Substitutions in an antibody Fv designed against a Clostridiales RNA-binding protein

The target is an RNA-binding protein from a Clostridiales bacterium, or possibly one domain of it: MRTIEVGDVVRSTQGRDRGRCFFVLEADARRVTLADGKLRKLASPKRKNRRHVTFVLRPDCPVRDKVLQGRLPIDAEVRKSLAALLAAGDAEG

The starting Fv, numbered sequentially along its heavy (H:) and light (L:) chains, with target residues left unprefixed, is: VH: EVQLVQSGAEVKKPGSSVKVSCKASGGTFERSGFNWVRQAPGQGLEWMGGIIPNFGKLNYAQKFQGRVTITADESTSTAYMELSSLRSEDTAVYFCARWESSEDQDIEIWGQGTMVTVSS VL: QSVLTQPPSASGTPGLRVTISCSGSSSIIGRYSVNWYQHLPGTAPKLLIHSATKRPSGVPDRFSGSKSGTSASLAISGLQSEDEADYYCAAEHDFKVIMVFGGGTKLTVL

Modelled complex:
């Protein structure tokens, strides 16, 4: 279950995005399409090579549910969801 | 309130092309996608293709691949559908439908339809 | 050859309930967002149900939808003469820019 899939949260390992987390909106054999609703907004997402991201978590959240249903989320809910998920991850350590 | 206004009816000869426009007034273009659907006389609804301009998604139904071109212009909030090599069986009403993402329920609105008649 | 199969016609009695079925594969019905549309000739289609069960604002609650495995259903309770129309199921995916329509069902109110 370390294969990155649509709806996962990943961390960039390369470039200006390095260290930041994103939802995966699309994934193919070589690349993923990423957004965080802030640096990479839904109107201008980032395509990255799979090798340049690492798996963080597979969330149970409305944003992932929406993306798996083939709906496009909005920036505000992506930002809110990432903030909540990362805060919970920090608390667990 | 968002409204969609399509271009007027057209009469075309076989072998020619038609370009139908769909202008959105209001709403947020960045979070919007457009679908084109037609209905020939006595027939059901038939999807032709769809586009999300700012996300960079563009899909065509296999039946129309090679004859249909769908584009959008953000500066005018207008989507376009061009169908080439027209045949009499392309006589139909052509609808555009626009959806806009929202946190709760996506908003979906349809244009009034554009009648295209292909006759010699 | 429609991926989604609907009966070509249905009929119902005013005040009673009618259902319209939409059959497909589990890879379509089970995975995609299923919508229902009401279509009156000379007008644009009207969205009645999205996400298999959800009514948009302004749609009367006598319209309801359900989905199970390889099929979806539209139910109309308290049937009225104005409900006489064509009804289409559709499946959507790829951020709502791939759609597949069923063949449509002509509903007659007797």
């Amino acid at each position: 279950m370390r294969t990155i899939e649509v709806g996962d949260v990943v961390r960039s390992t390369q470039g200006r995005d390095r260290g930041r987390c994103f939802f995966v909106l699309e994934a193919d054999a070589r690349r993923v399409t990423l957004a965080d609703g802030k640096l990479r907004k839904l109107a201008s997402p980032k395509r990255k090579n799979r090798r340049h991201v690492t798996f963080v978590l597979r969330p149970d959240c409305p944003v992932r549910d929406k993306v798996l249903q083939g709906r496009l989320p909005i920036d505000a809910e992506v930002r809110k969801s990432l903030a909540a998920l990362l805060a919970a991850g920090d608390a667990e350590g | 309130e968002v409204q969609l206004v399509q271009s007027g009816a057209e009469v075309k000869k076989p072998g020619s092309s038609v370009k139908v426009s769909c202008k959105a007034s209001g709403g947020t273009f960045e979070r919007s996608g457009f679908n084109w659907v037609r209905q020939a006389p006595g027939q059901g609804l038939e999807w032709m293709g769809g586009i999300i301009p700012n996300f960079g998604k563009l899909n065509y139904a296999q039946k129309f691949q090679g004859r249909v071109t769908i584009t959008a212009d953000e500066s005018t909030s207008t989507a376009y559908m061009e169908l080439s090599s027209l045949r009499s069986e392309d006589t139909a009403v052509y609808f555009c439908a626009r959806w806009e993402s929202s946190e709760d329920q996506d908003i979906e609105i349809w244009g009034q339809g554009t009648m295209v008649t292909v006759s010699s | 050859q429609s991926v989604l199969t609907q009966p070509p016609s249905a009929s119902g009695t005013p005040g009673l309930r009618v259902t319209i079925s939409c059959s497909g594969s589990s890879s379509i019905i089970g995975r995609y967002s299923v919508n229902w549309y009401q279509h009156l000739p000379g007008t644009a289609p009207k969205l009645l149900i999205h996400s298999a069960t959800k009514r948009p604002s302004g749609v009367p609650d006598r319209f309801s939808g359900s989905k199970s495995g390889t099929s979806a259903s539209l139910a109309i309770s308290g049937l009225q003469s104005e409900d006489e129309a064509d009804y289409y199921c559709a499946a959507e995916h790829d951020f709502k820019v791939i759609m597949v329509f069923g063949g449509g069902t002509k509903l007659t109110v007797l």

All structures and binding effects described here are computed, and only experiment could confirm them.

Round 1. L:F95Y adds a hydroxyl to a CDR-L3 ring that contacts Leu25, Glu26, Val67, Gly70, Arg71 and Leu72 and makes a main-chain hydrogen bond with Gly70. The substitution is predicted to be beneficial, and the variant becomes the reference. L:Tyr95 lies against Glu26 and Pro45, while L:Ser33 gains a backbone bond with Gln69 and L:His93 meets Gly70. The gain may come from this rearrangement more than from the hydroxyl itself.

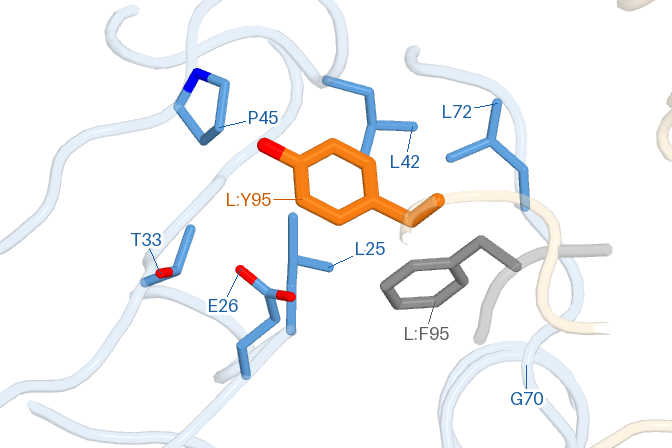
L:F95Y among target residues including Leu25, Glu26, Pro45 and Leu72, with the old side chain in gray, the new one in orange and the target in blue. Dashes in these pictures mark polar contacts in a single prediction; the description keeps to bonds found in a majority of the models.

Round 2. H:F55V/H:S102F alters a CDR-H2 ring resting on Leu42, Ala43 and Leu72, and a CDR-H3 serine whose backbone bonds to Lys66. The variant is a far poorer predicted binder and is discarded. It cannot be placed reliably on the target. Valine may be too short for the hydrophobic patch, or the new phenylalanine too bulky, but the effects cannot be separated.

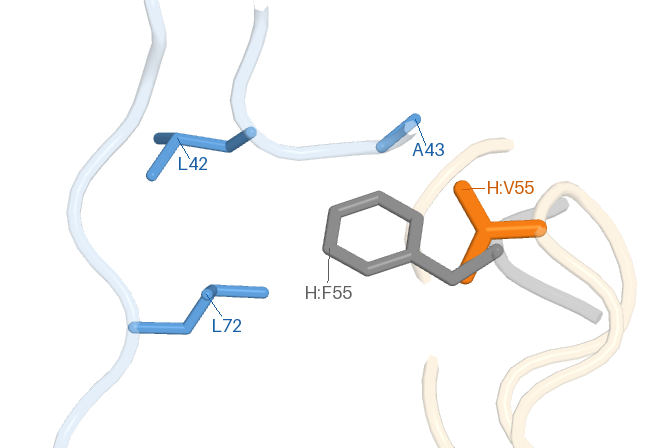
H:F55V beside Leu42, Ala43 and Leu72, with the variant laid onto the earlier pose.

Round 3. L:G30A/L:H93P changes a CDR-L1 glycine that grazes Leu68 and the CDR-L3 histidine lying against Gly70. Together they are predicted to impair binding severely, so the reference stands. No dependable binding mode emerges. Both substitutions restrict the backbone, and either could distort a loop facing this stretch of the target.

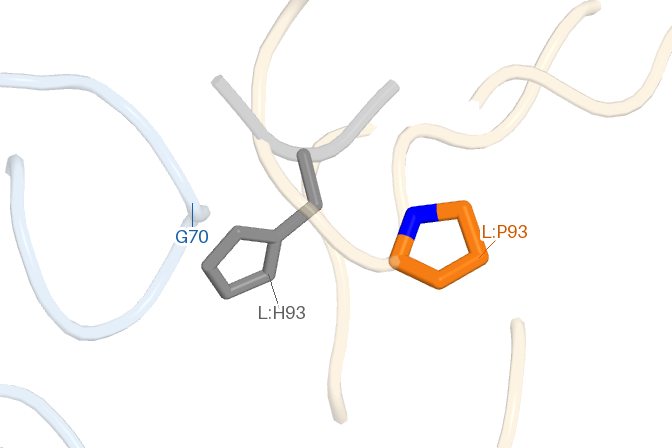
L:H93P near Gly70, with the variant superimposed on the earlier pose.

Round 4. H:F55G removes the side chain that covers Leu42, Ala43 and Leu72. This variant is predicted to bind much more weakly and is rejected. The glycine keeps no consistent contact, and a new salt bridge from H:Asp106 to Lys66 does not compensate. As the sole substitution, it shows that the position matters, probably because the ring buries nonpolar surface, although glycine may also loosen the loop.

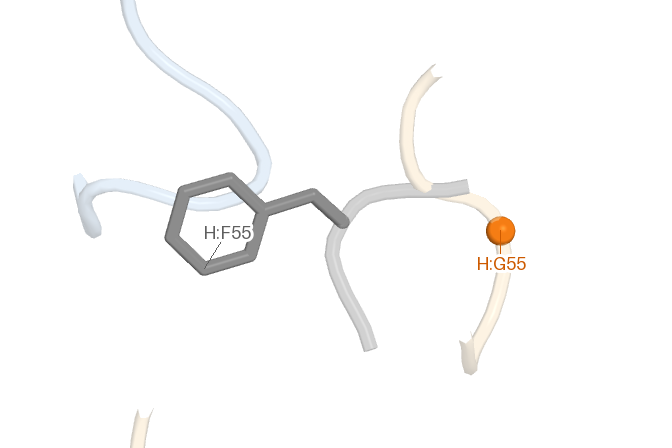
H:F55G with the old binder laid onto the new pose and no target residue close enough to draw.

Round 5. L:Y32D/L:Y95N replaces two tyrosines, the first just reaching Leu68 and Gln69 and the second resting on Glu26 and Pro45. The pair is predicted to be strongly deleterious and is dropped. The modelled complex is too uncertain to yield contacts. Loss of the more engaged ring at L:95 is a plausible cause, though the aspartate may contribute.

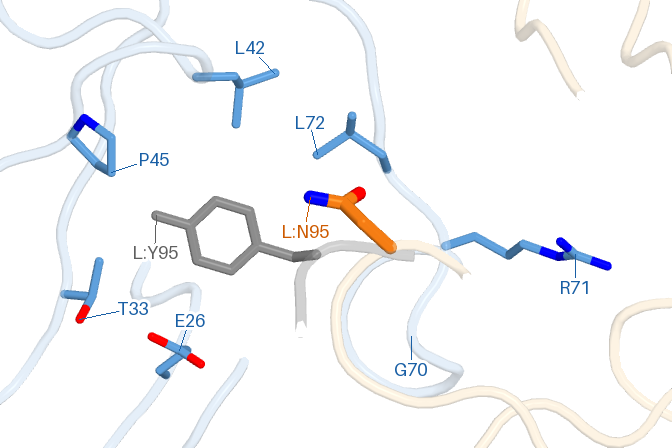
L:Y95N among residues including Glu26, Pro45 and Leu72, with the variant placed on the earlier pose.

Round 6. H:E103S/L:E92I removes two acidic groups. H:Glu103 forms a salt bridge with Lys80 but also presses against the like-charged Glu77, whereas L:Glu92 only brushes Gln69 and Gly70. The predicted effect is neutral, and the reference is retained. The serine still touches Glu77, and the isoleucine remains marginal. Losing an attraction and a repulsion together may roughly cancel out.

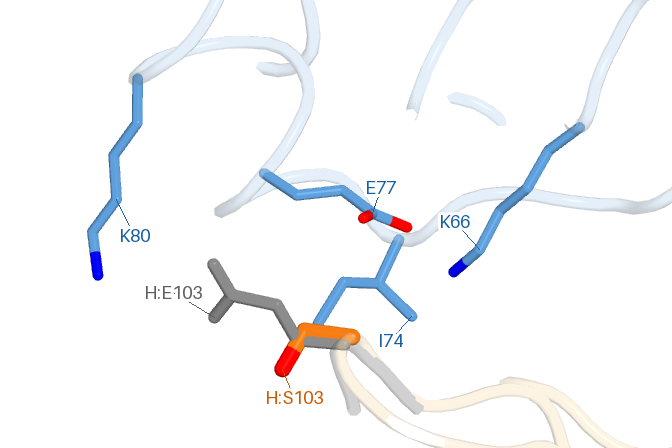
H:E103S with Lys66, Ile74, Glu77 and Lys80.

Round 7. L:D94Q neutralizes a CDR-L3 aspartate that pairs with Arg71, lies against Arg71 and Leu72, and hydrogen-bonds to the backbones of Gly70 and Leu72. The variant is superior by the score and becomes the reference. Glutamine keeps both hydrogen bonds and the packing on Arg71, without the salt bridge. A neutral amide may suit a site that lay near the acidic Glu26 in the starting design, and it should cost less to withdraw from water.

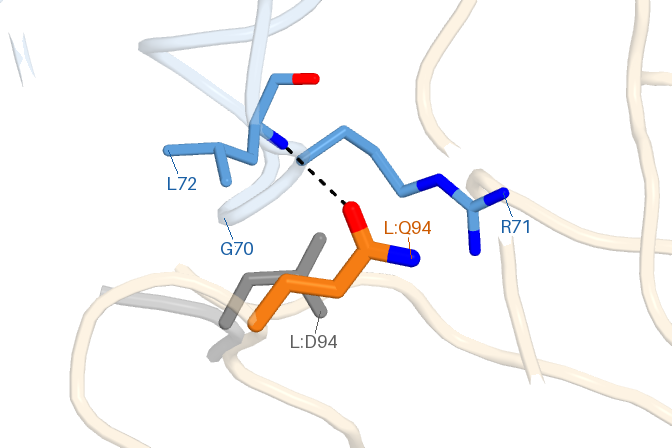
L:D94Q beside Gly70, Arg71 and Leu72.

Round 8. H:R31N/L:Y95F shortens a CDR-H1 residue lying on Ile74 and restores phenylalanine where the tyrosine now contacts Glu26 and Leu72. The combination is predicted to improve binding, and both substitutions are carried forward. H:Asn31 still meets Ile74, while L:Phe95 spans Leu25, Glu26, Pro45 and Leu72. Elsewhere H:Glu103 reaches Ile74, H:Asp106 pairs with Lys66, and L:Ser33 bonds to Arg71. Neither substitution can be credited alone, but the contrast with round 1 suggests that the preferred ring may depend on its neighbours.

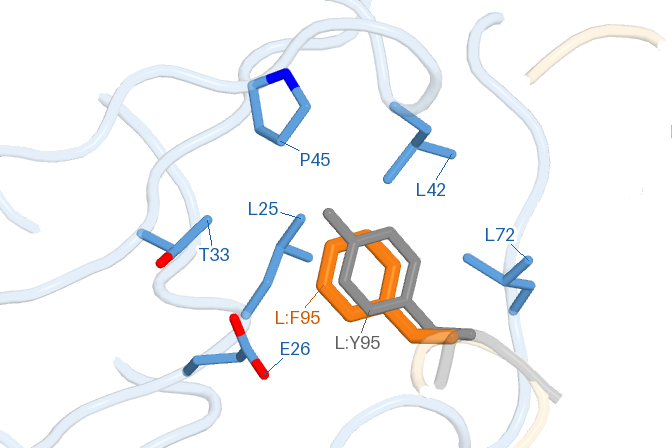
L:Y95F among residues including Leu25, Glu26, Pro45 and Leu72.

Round 9. H:F55Y/L:H93N adds a hydroxyl to the ring on Leu42, Ala43 and Leu72 and replaces the histidine against Gly70. Predicted binding is essentially unchanged, and neither substitution is adopted. Tyrosine keeps the same partners, suggesting that either ring can cover this patch. The asparagine hardly reaches Gly70, L:Phe95 trades Glu26 and Pro45 for Val67 and Gly70, and H:Ser101 gains a bond to Lys66.

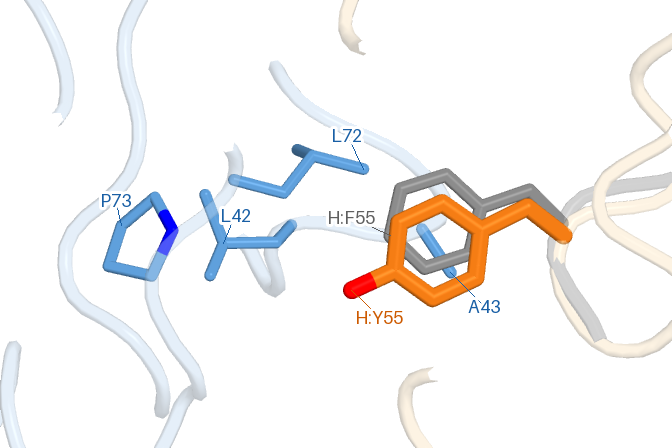
H:F55Y with Leu42, Ala43, Leu72 and Pro73.

Round 10. L:R31A/L:S33T changes two CDR-L1 residues. The arginine makes a main-chain bond with Gly70, while the serine makes one with Gln69 and both touches and hydrogen-bonds to Arg71. The variant is inferior by the score and is set aside. Alanine loses the Gly70 bond, and threonine keeps the serine's contacts except the hydrogen bond to Arg71. That arginine also parts from L:His50 and L:Glu92 while gaining packing from H:Asp106. The branched threonine may crowd it, though the alanine could share responsibility.

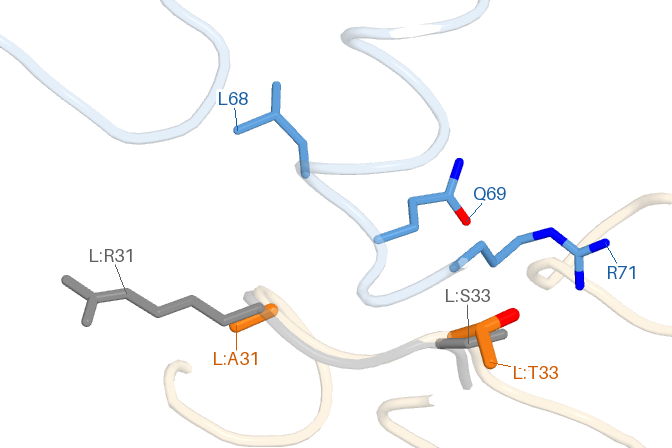
L:R31A/L:S33T near Leu68, Gln69 and Arg71.

Round 11. L:S33Y puts a large ring in place of the same serine beside Gln69 and Arg71. It is predicted to weaken binding and is not kept. The Gln69 bond and the packing on Arg71 survive, but Arg71 loses its hydrogen bond to this position and its contacts with L:His50 and L:Glu92, and now lies near the like-charged L:Lys54. The salt bridge from H:Asp106 to Lys66 also disappears. With round 10, this suggests little room for anything larger than serine.

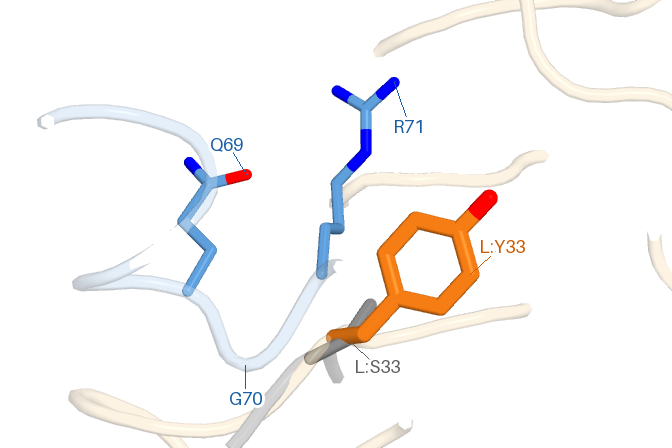
L:S33Y with Gln69, Gly70 and Arg71.

Round 12. L:Y32E introduces a charge where the tyrosine only skims Gln69. The substitution is predicted to be neutral, leaving the reference in place. Glutamate is equally peripheral, and the neighbouring bond from L:Arg31 to Gly70 is lost without evident cost. Tolerance of an acid here points tentatively to L:Y95N as the greater problem in round 5.

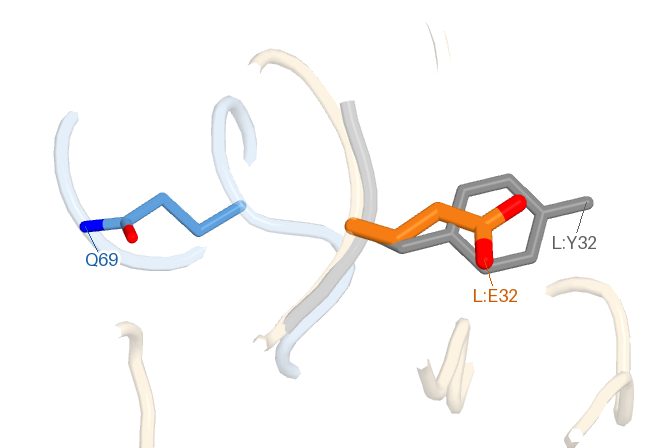
L:Y32E next to Gln69.

Round 13. L:Q94D returns aspartate to the position where glutamine bonds to the backbones of Gly70 and Leu72 and lies against Arg71 and Leu72. The result is a much poorer predicted binder, and glutamine stays. The binder shifts on the target, and the aspartate loses those contacts and sits near Glu26. H:Glu30 likewise approaches Asp75, and H:Glu103 loses its packing on Ile74 and Lys80. Charge repulsion may contribute, and the result agrees with round 7 in favoring the amide.

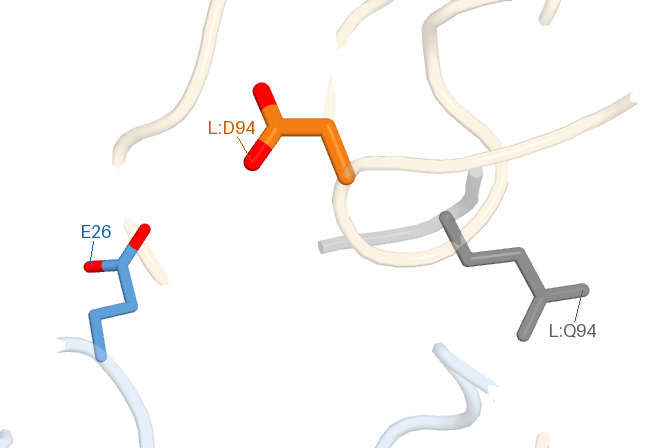
L:Q94D near Glu26, with the old binder laid onto the new pose.

Round 14. L:I29F enlarges a CDR-L1 residue that has no persistent contact with the target. The score hardly distinguishes the variant from the reference, which is kept. Phenylalanine also stays clear of the target, which probably explains the indifference. The hydrogen bond from L:Ser33 to Arg71 is lost, so that bond alone seems dispensable.

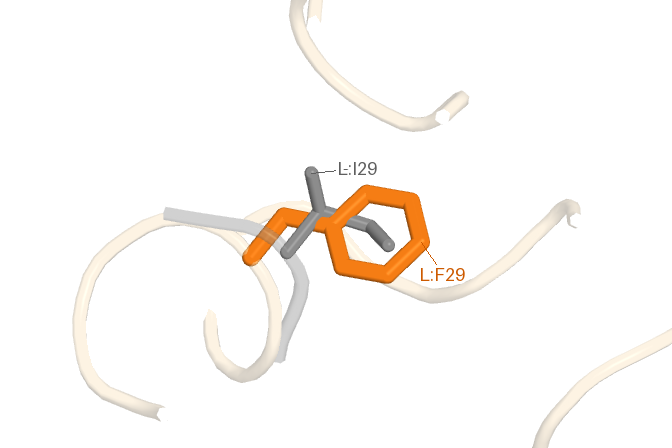
L:I29F, with no target residue near enough to be shown.

Round 15. H:F55L/H:S101W alters the ring on Leu42, Ala43 and Leu72 and a CDR-H3 serine that bonds to the Leu72 backbone. This pair is predicted to be deleterious and is rejected. Leucine no longer reaches Leu42, and tryptophan exchanges the hydrogen bond for packing on Leu72, Pro73 and Ile74. H:Glu103 loses its packing on Ile74 and Lys80, and H:Asp106 releases Lys66. Poorer coverage of the patch, displacement of CDR-H3, or both could be responsible.

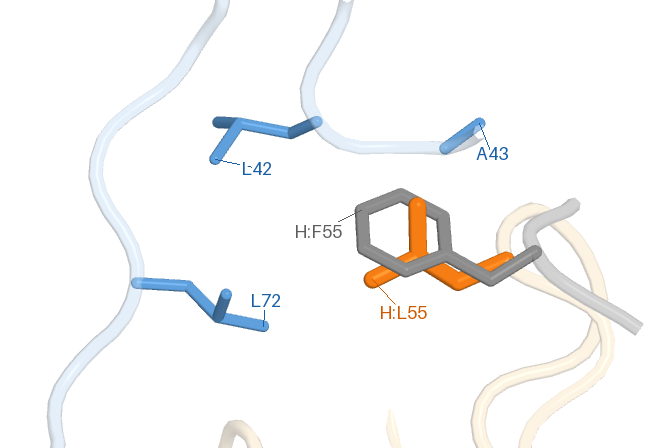
H:F55L beside Leu42, Ala43 and Leu72.

Round 16. L:N35M replaces an asparagine at the fringe of Arg71. No appreciable change in binding is predicted, and the reference remains. Methionine makes no lasting contact. Arg71 gives up its hydrogen bond with L:Ser33 and its contacts with L:His50 and L:Glu92, bonds to L:Ser51 and approaches L:Lys54. The new bond may compensate, but similar losses accompanied poorer outcomes in rounds 10 and 11, so they cannot fully explain those results.

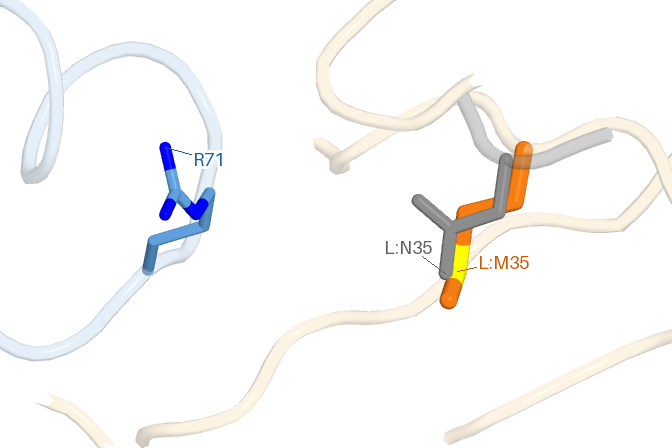
L:N35M near Arg71.

Round 17. H:N31D makes the residue lying on Ile74 acidic. The effect is predicted to be neutral, and asparagine is retained. Aspartate keeps the contact, presumably because its similar shape matters more here than its charge.

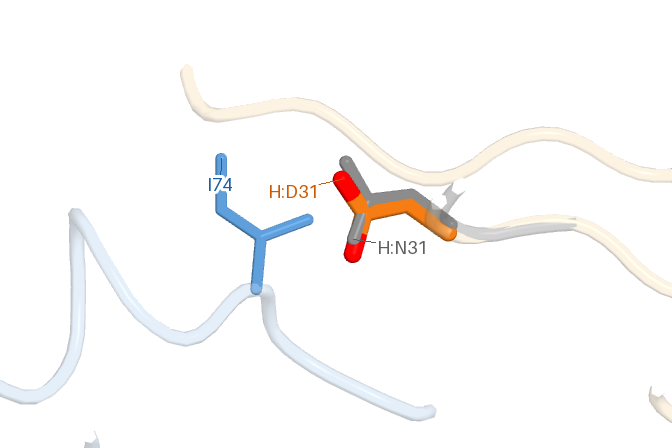
H:N31D against Ile74.

Round 18. L:R31H changes the residue that shares a main-chain hydrogen bond with Gly70. The variant is level with the reference by the score and is not adopted. Histidine preserves the bond, as is reasonable for an interaction that does not involve the side chain.

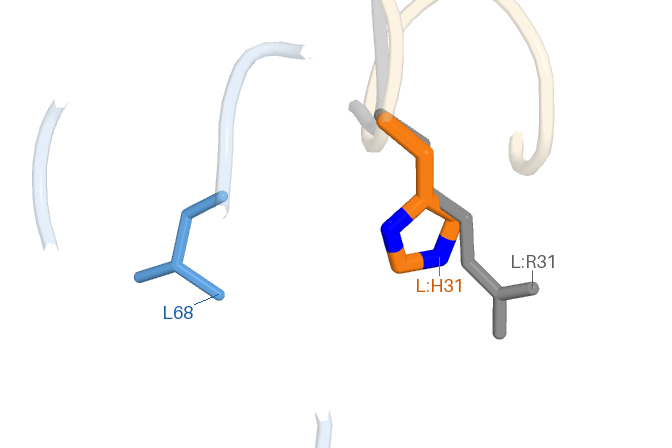
L:R31H with nearby Leu68.

The best design overall is the reference from round 8, which differs from the start by H:R31N/L:D94Q. It is a far better predicted binder than the starting Fv, and its interface is modelled with confidence.

Its sequence is: VH: EVQLVQSGAEVKKPGSSVKVSCKASGGTFENSGFNWVRQAPGQGLEWMGGIIPNFGKLNYAQKFQGRVTITADESTSTAYMELSSLRSEDTAVYFCARWESSEDQDIEIWGQGTMVTVSS VL: QSVLTQPPSASGTPGLRVTISCSGSSSIIGRYSVNWYQHLPGTAPKLLIHSATKRPSGVPDRFSGSKSGTSASLAISGLQSEDEADYYCAAEHQFKVIMVFGGGTKLTVL

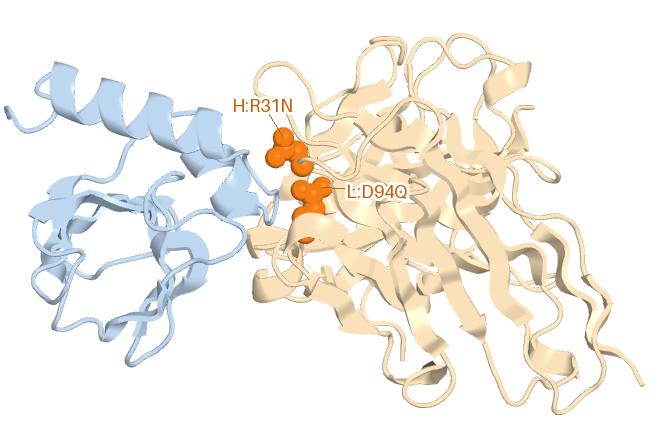
The final complex, with the target in pale blue, the binder in pale orange and side chains that differ from the start as orange spheres.

The predictions favor a binder that grips the target segment from Gln69 to Leu72 through backbone hydrogen bonds and flanks Leu72 with aromatic rings. H:55 calls for phenylalanine, or apparently tyrosine, over Leu42 and Ala43, while L:95 suits an aromatic residue toward Leu25, Glu26 and Pro45. H:Trp99 also rests on Leu72 but is untested. The best-supported preference is for neutral glutamine over aspartate at L:94. Small serines suit L:33, beside Arg71, and possibly H:101 and H:102, which bond to Leu72 and Lys66. H:Asp106 and L:Glu92 complement Arg71, and H:Asp106 and H:Glu103 meet Lys66 and Lys80, although the two glutamates could be replaced together at little predicted cost in an earlier design. H:31, L:29, L:31, L:32 and L:35 each tolerate at least one alternative. The predictions argue against removing the ring at H:55, placing aspartate at L:94 and enlarging L:33. Less certainly, because these were tested only in pairs, they also argue against a small polar residue at L:95, bulk at H:101 or H:102, and backbone restriction at L:30 or L:93.